The target was the Ppx/GppA phosphatase N-terminal domain-containing protein from Bacillota.

Target sequence: MKNETFRGKSAVIDVGSNSVRLMLVADGKVLYKTLDTTRLGDGIAFSPRLKEEAQERTANAIAAFKNRAEAEGAAIVYAYATAAVREAENKDEFLRLVKEKSGIDLSVLSGEEEAALGMSGALHSADGATLDVGGASTEIAVRHAGKIVYKKSVPLGVVRLKDLCGRDLRKIGGLCEREAEEFRDAKDFLRFVCGNMTAIGGTATTLGAMKADLKEYDGKKVTGTKITAVEMKIYAEKLLTLPVCEIEKFPCMPKKRADVIGGGAAWIEALMRTLSLSEITVSDEDNLEGYAREKGLL

Starting binder: MSREEIRRGLRTQRREAAYAMGWLDDDDDDDDVYEELLEAYRENPEGTIARVARFLADYFDIDEEEAREEVRELIRSLEEEEQ

A model of the two together, with the target as the first chain:
Amino acid sequence: MKNETFRGKSAVIDVGSNSVRLMLVADGKVLYKTLDTTRLGDGIAFSPRLKEEAQERTANAIAAFKNRAEAEGAAIVYAYATAAVREAENKDEFLRLVKEKSGIDLSVLSGEEEAALGMSGALHSADGATLDVGGASTEIAVRHAGKIVYKKSVPLGVVRLKDLCGRDLRKIGGLCEREAEEFRDAKDFLRFVCGNMTAIGGTATTLGAMKADLKEYDGKKVTGTKITAVEMKIYAEKLLTLPVCEIEKFPCMPKKRADVIGGGAAWIEALMRTLSLSEITVSDEDNLEGYAREKGLL
Amino acid sequence: MSREEIRRGLRTQRREAAYAMGWLDDDDDDDDVYEELLEAYRENPEGTIARVARFLADYFDIDEEEAREEVRELIRSLEEEEQ
């Protein structure tokens, strides 16, 4: 039986907190990705509601991307939304607006579905583990025999780490060592996947770009980049001792990450030590690719 | 819980949200986190209290209802200062 039931193009639209993303796929390959920075999540730090103007510009972007995808030959347009919409008190208002402007019945993913898609994006069809270092929390998950056999979140991320420790190498090292113990139980599950750990998220991809010595960010070159525990320790020490203004000058270093990336490297290194990982692999692939795979498009 | 501690928590909440959204040029280094809180509160009082209190309860490892009382008292105090 052939797995090519589509001979045309398909599109996947990801409606996130910051951007609406469009990915066009044909013949199991990504043709291109693009985005429109609509900032749907503007104001959600304190408010559980989507702002009316953010809803309007986001719904318009979704409609524009659907129209563009159809004009370029997409036979099917999938669309899904994640945390900003999922957690909004007025999400039904937004969903109606999207339907009205574009005809799309927007799929709102559960947190569990979103996490599984992120894993699928990073690991493709392979068993393995993912490490996601965010601003507020860090997640480790392990997939073995097609099932998630371990999943844990610890409330430490690069923003929280900076808040607690500043950029003080000793304070960061001590806290990271203590908190990494919360993940020690992952070690038993990592044996199922031969210690294969893939790091995802903005902290990981920034460090990956640094390792790959990129002058301009390129997610394809970041994906697959390996960082050893020794290299990560060197990065942590360098990024915690240089002035932030010097870190800001690094190629591919987002200005807003320069002051937290050193803590991120130290945190990952502590996790690698605690879990006896000599290296990790970085991936820039995420829930967008995962969603396409779950739909059989990749 | 002191007002300074709550302010620090609010600033952290705001920055964590910004980090999660990937703001590239967002520089809310200015300090009027209280004005942002009051704006959100006035639009949706109960939703704002719940969201902020849940964050502060986790951040300070305190009971969520205790955190709600702290947020209500802070907001009450801030509104009195504007008069």

Every structure and every binding effect described here was calculated, and none was tested at the bench.

The first mutant carried p.Leu10Met/Glu36Trp/Asn44Glu. In the starting binder, which served as the template, Leu10 on helix 1 and Glu36 on helix 2 both lay against the target's Phe46. Asn44, in the loop after helix 2, hydrogen-bonded to the target's Glu89 and touched its Arg49. Predicted affinity fell steeply, and the template stayed as it was. The model gave no reliable placement for the new side chains. One plausible contributor was Glu44, which would have set a negative charge near Glu89, but the three swaps were not separated.

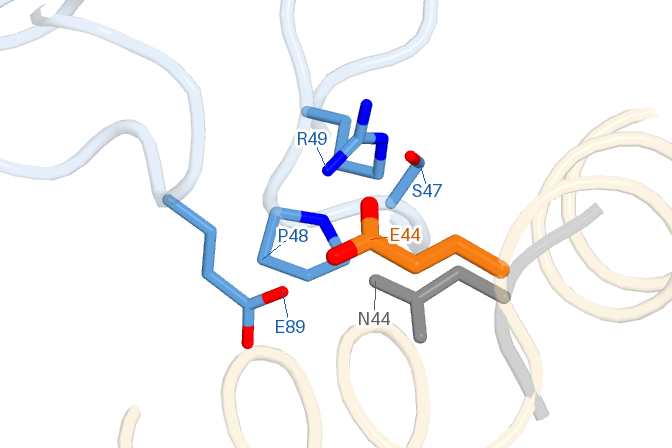
The p.Asn44Glu swap laid onto the earlier pose, with the old side chain in gray, the new one in orange and target residues Ser47, Pro48, Arg49 and Glu89 in blue. These views use one predicted model apiece and draw its polar contacts as dashes; the text goes by what most predictions agree on, which may be fewer bonds.

Next came p.Tyr19Leu/Ala40Lys/Arg51Gly. Tyr19, on helix 1, lay against the target's Gly134, Gly135, Val158, Val159 and Arg257 and hydrogen-bonded to Thr203. Ala40, on helix 2, touched Phe46 and Ser47. Arg51, on helix 3, bonded to the backbone of Ile44 and Ser47 while covering Phe46, Ser47 and Pro48. Together the swaps were predicted to be severely damaging, so the template was kept. Again no trustworthy pose emerged. Leucine has no hydroxyl and glycine no side chain, so lost polar contacts may have contributed.

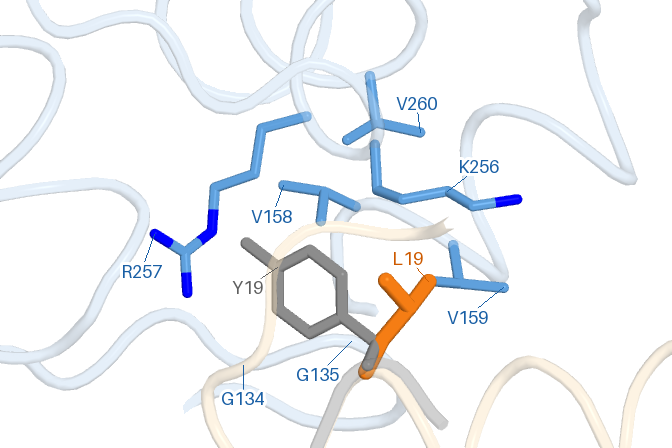
The p.Tyr19Leu swap laid onto the earlier pose, near target residues Gly134, Gly135, Val158, Val159, Lys256, Arg257 and Val260.

The third mutant had a single swap, p.Thr48Ser, on helix 3, where Thr48 rested against the target's Phe46. Predicted affinity rose, and Ser48 entered the template. The serine now hydrogen-bonded to the backbone of Phe46, while elsewhere the binder's Glu39 formed a salt bridge with the target's Lys51. The smaller hydroxyl side chain probably suited this spot, trading a packing contact for a polar one.

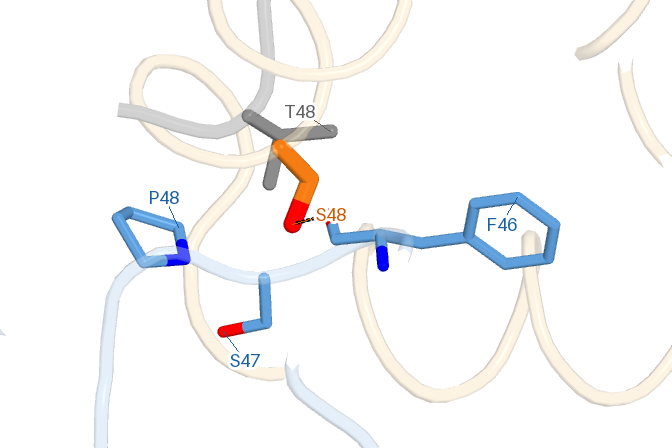
The p.Thr48Ser swap beside target residues Phe46, Ser47 and Pro48.

Then p.Ala40Pro/Arg51Leu/Phe55Leu was tried. Ala40 still touched Phe46, and Arg51 kept its two backbone bonds and now also met the target's Ala45. Phe55, further along helix 3, only just reached Arg160. The predicted loss was large, and the template did not change. No dependable pose was available to show the new contacts. Proline tends to disrupt helices and leucine cannot hydrogen-bond through its side chain, so either could have hurt.

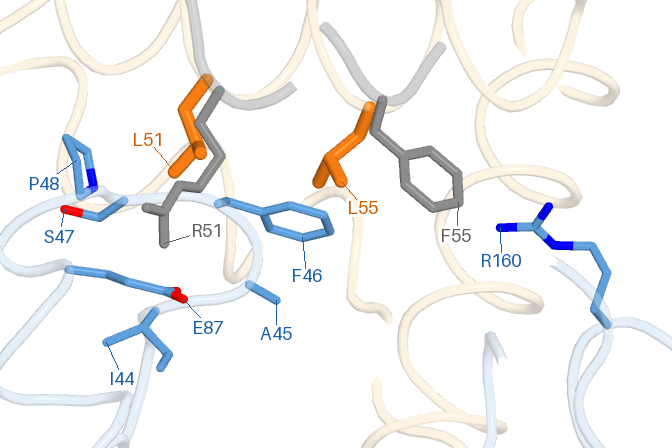
The p.Arg51Leu and p.Phe55Leu swaps laid onto the earlier pose, with target residues Ile44, Ala45, Phe46, Ser47, Pro48, Glu87 and Arg160.

Position 51 was then changed alone, as p.Arg51Trp, replacing the same arginine and its contacts. The swap was predicted to be tolerated, with affinity nearly level, and the template kept Arg51. Trp51 hydrogen-bonded to the backbone of the target's Ile44 and Ala45 and covered Phe46, Ser47 and Pro48. Its broad aromatic surface seemingly made up for the lost charge.

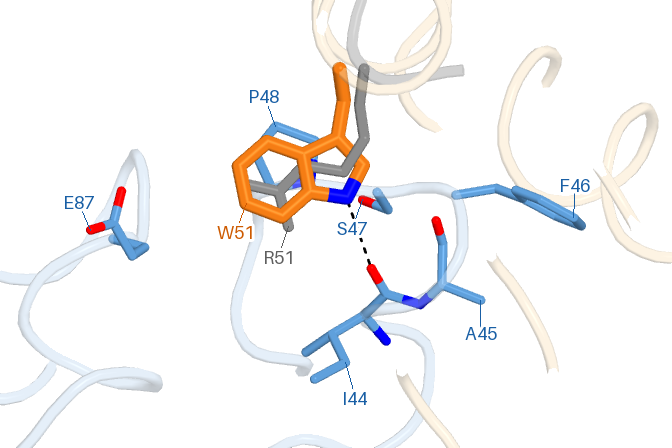
The p.Arg51Trp swap among target residues Ile44, Ala45, Phe46, Ser47, Pro48 and Glu87.

The next mutant was p.Tyr19His/Trp23Glu/Leu24Ile. Tyr19 held the contacts described earlier. Trp23, in the loop after helix 1, hydrogen-bonded to the target's Asn18 and lay against Asn18, Arg39, Gly41 and Asp42, while its neighbor Leu24 touched Pro254. Predicted affinity was lower, and the template was retained. His19 bonded to Arg257 but lost Thr203 and Gly134, Glu23 formed a salt bridge with Arg39, and Ile24 moved to Lys256 and Arg257. The smaller ring at position 19 may have filled its site less well, though the swaps cannot be told apart.

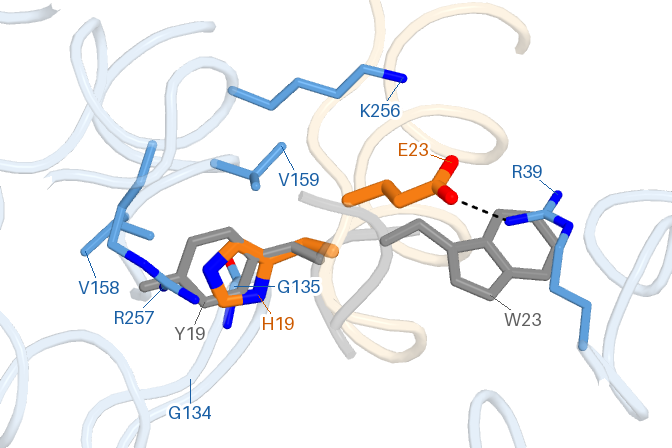
The p.Tyr19His and p.Trp23Glu swaps near target residues Arg39, Gly134, Gly135, Val158, Val159, Lys256 and Arg257.

With p.Trp23Arg/Glu43Arg/Ser48Thr, the same Trp23 contacts were at stake, together with Ser48's bond to the backbone of Phe46. Glu43, at the end of helix 2, had no steady contact with the target. The trio was expected to hurt badly, and the template stood. Arg23 made only a marginal contact with the target's Lys256, Arg43 made no steady one, and Thr48 kept the backbone bond while also touching Phe46. A positive charge at position 23, close to the target's own Arg39, was a likely liability.

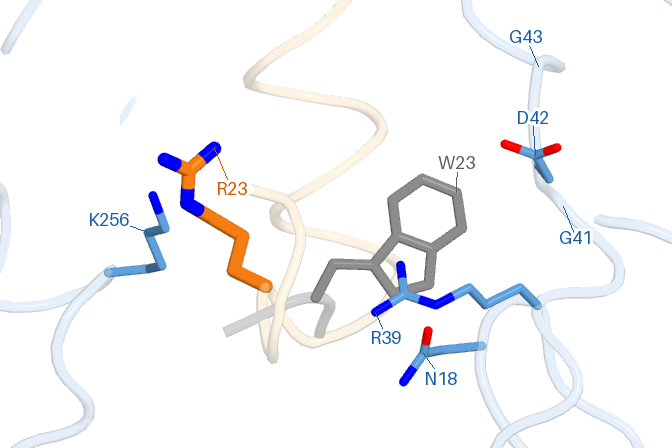
The p.Trp23Arg swap with target residues Asn18, Arg39, Gly41, Asp42, Gly43 and Lys256.

Another mutant paired p.Glu16Gly/Arg51Lys. Glu16, on helix 1, formed a salt bridge with the target's Arg160 and lay against Ala136 and Val159; Arg51 held its usual contacts. Predicted affinity dropped sharply, leaving the template unchanged. Gly16 had little more than a brush with Val159. Lys51 kept both backbone bonds but packed only on Ala45. Losing the negative charge opposite Arg160 probably mattered, although the pair was never split.

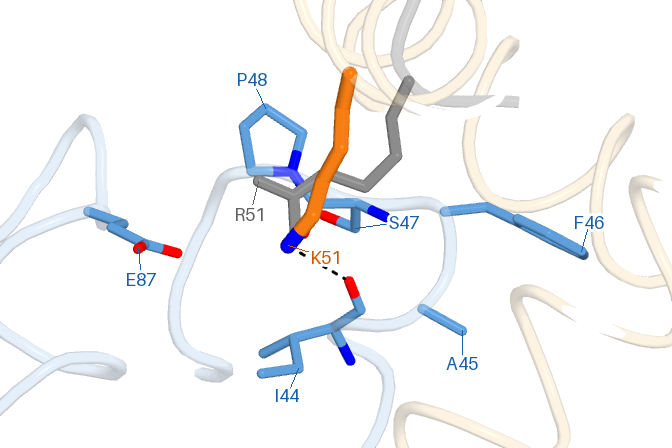
The p.Arg51Lys swap with target residues Ile44, Ala45, Phe46, Ser47, Pro48 and Glu87.

Two familiar swaps returned in p.Trp23Glu/Asp29Ser/Arg51Trp. Trp23 and Arg51 had their earlier contacts, and Asp29, in a loop, had no steady one. The combination was predicted to be advantageous, and all three swaps joined the template. Glu23 formed a salt bridge with the target's Arg39, and Trp51 repeated its backbone bonds and packing, adding Glu87. Ser29 still touched nothing steadily. Pairing opposite charges at Arg39 may have helped, but this set did not isolate it.

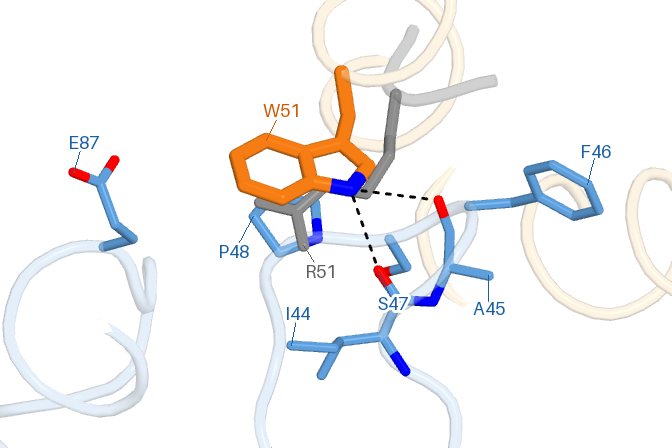
The p.Arg51Trp swap with target residues Ile44, Ala45, Phe46, Ser47, Pro48 and Glu87.

From this template came p.Leu37Lys/Trp51Glu/Asp58Pro. Leu37, on helix 2, lay against the target's Phe46, Trp51 covered that same region, and Asp58, on helix 3, formed a salt bridge with Arg160. A large predicted loss followed, and nothing was carried forward. The new contacts could not be modelled with confidence. Charged side chains at 37 and 51 would be poor company for greasy Phe46, which may explain part of the drop.

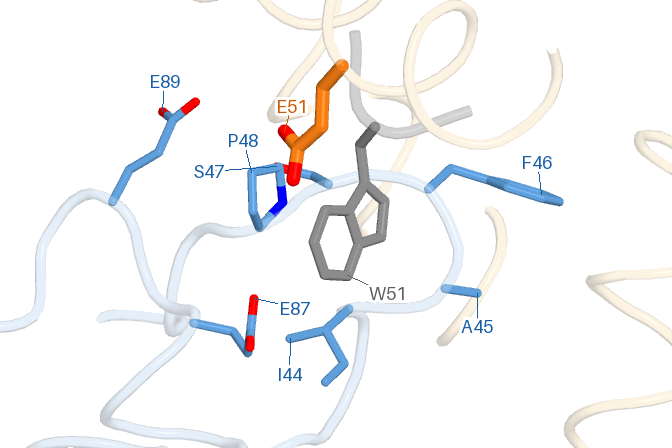
The p.Trp51Glu swap laid onto the earlier pose, with target residues Ile44, Ala45, Phe46, Ser47, Pro48, Glu87 and Glu89.

The mutant p.Thr12Pro/Ala20Asn/Asp58Tyr altered helix 1 twice and helix 3 once. Thr12 hydrogen-bonded to the target's Asp163, Ala20 sat at the margin of Ser17 and Asn18, and Asp58 paired with Arg160. Predicted affinity collapsed, so the template remained. No credible pose showed what replaced those contacts. Tyrosine lacks the negative charge that had faced Arg160, a possible cause alongside the proline placed in a helix.

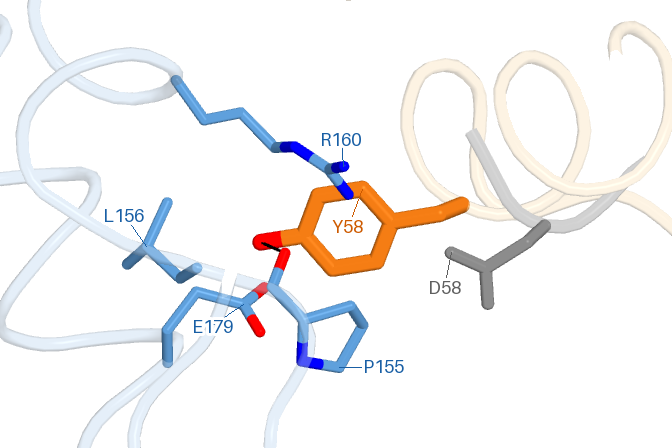
The p.Asp58Tyr swap near target residues Pro155, Leu156, Arg160 and Glu179.

In p.Gln13Glu/Glu23Asp, both swaps were modest in size. Gln13, on helix 1, hydrogen-bonded to the backbone of the target's Ala45 and touched Ala45 and Phe46; Glu23 both paired with and lay against Arg39. The mutant was expected to bind less well, and the template was kept. Glu13 retained the packing but not the hydrogen bond, and Asp23 retained the salt bridge but not the packing. Aspartate's shorter reach could account for the second loss.

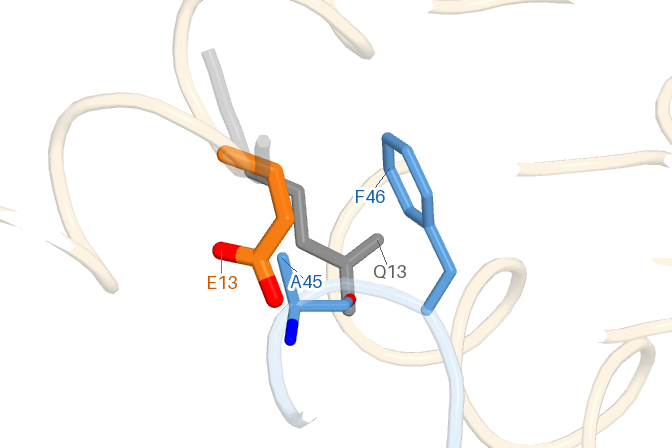
The p.Gln13Glu swap beside target residues Ala45 and Phe46.

For p.Glu4Ala/Val33Leu, Glu4, early in helix 1, had no steady target contact, while Val33, on helix 2, lay against the target's Phe46. Predicted affinity hardly moved, and neither swap was adopted. Ala4 remained without steady contact and Leu33 still met Phe46, as expected when one hydrophobic side chain replaces another.

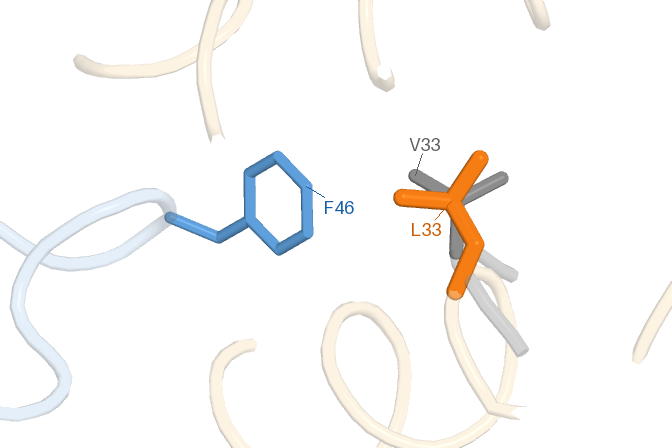
The p.Val33Leu swap beside target residue Phe46.

Helix 3 changed at neighboring positions in p.Asp58Glu/Tyr59Phe. Asp58 held its salt bridge with the target's Arg160, against which Tyr59 also rested. A predicted gain resulted, and both swaps entered the template. Glu58 kept the salt bridge and added contact with Pro155, while Phe59 still lay against Arg160. Glutamate's extra length probably allowed the added contact, though the two swaps' shares are unknown.

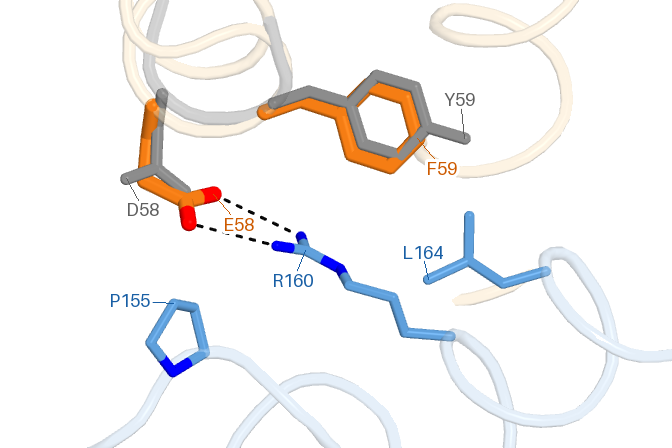
The p.Asp58Glu and p.Tyr59Phe swaps near target residues Pro155, Arg160 and Leu164.

Last came p.Arg15Asn/Leu37Tyr/Glu80Ala. Arg15, on helix 1, formed a salt bridge with the target's Asp163 but sat close to the like-charged Lys162. Leu37 lay against Phe46, and Glu80, on helix 4, had no steady contact. Predicted affinity rose again, and all three swaps were kept. Asn15 hydrogen-bonded to Asp163, Tyr37 still met Phe46, and Ala80 touched nothing steadily. Relief from the repulsion by Lys162 may have contributed, but the set was not separated.

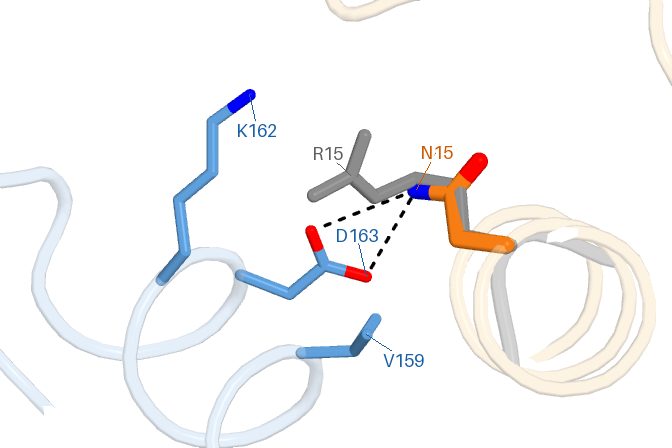
The p.Arg15Asn swap with target residues Val159, Lys162 and Asp163.

That last mutant was the best overall, with predicted affinity far higher than the starting binder's.

Final binder: MSREEIRRGLRTQRNEAAYAMGELDDDDSDDDVYEEYLEAYRENPEGSIAWVARFLAEFFDIDEEEAREEVRELIRSLEAEEQ

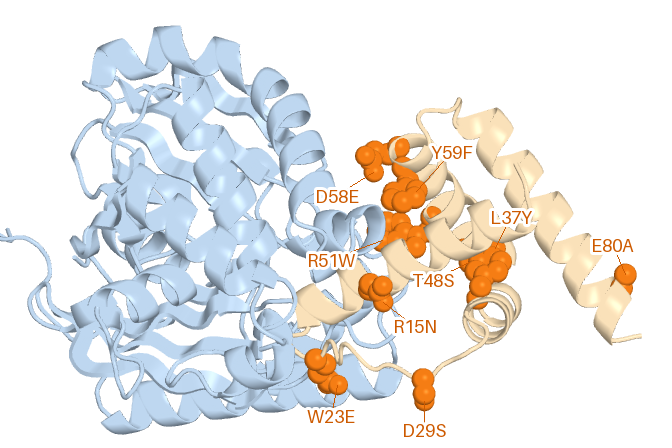
The whole final complex, with the target in pale blue, the binder in pale orange and side chains that differ from the start as orange spheres.

The predictions favor a binder that surrounds the target's Phe46 with mostly hydrophobic or aromatic side chains: Leu10, Val33, Tyr37, Ala40, Trp51 and Val52. Valine and leucine looked interchangeable at 33. Lysine at 37 or 40 appeared only in mutants that fared badly, as did glycine, leucine, lysine and glutamate at 51, always with other swaps. A small hydroxyl residue suits 48, where serine alone brought a predicted gain over threonine. Gln13 and Asn44 add polar contacts nearby, and making either one acidic coincided with a loss.

Around that center, the target's arginines call for acidic partners: Glu16 and Glu58 for Arg160, and Glu23 for Arg39. Glutamate at 23 appeared in both a losing and a winning set, so its support is conditional; arginine there is best avoided. Tyr19 is worth keeping against the Val158 and Val159 surface, since leucine and histidine came only with losses. Asn15 and Thr12 offer polar contacts to Asp163. Prolines within the helices look risky, though none was tested alone.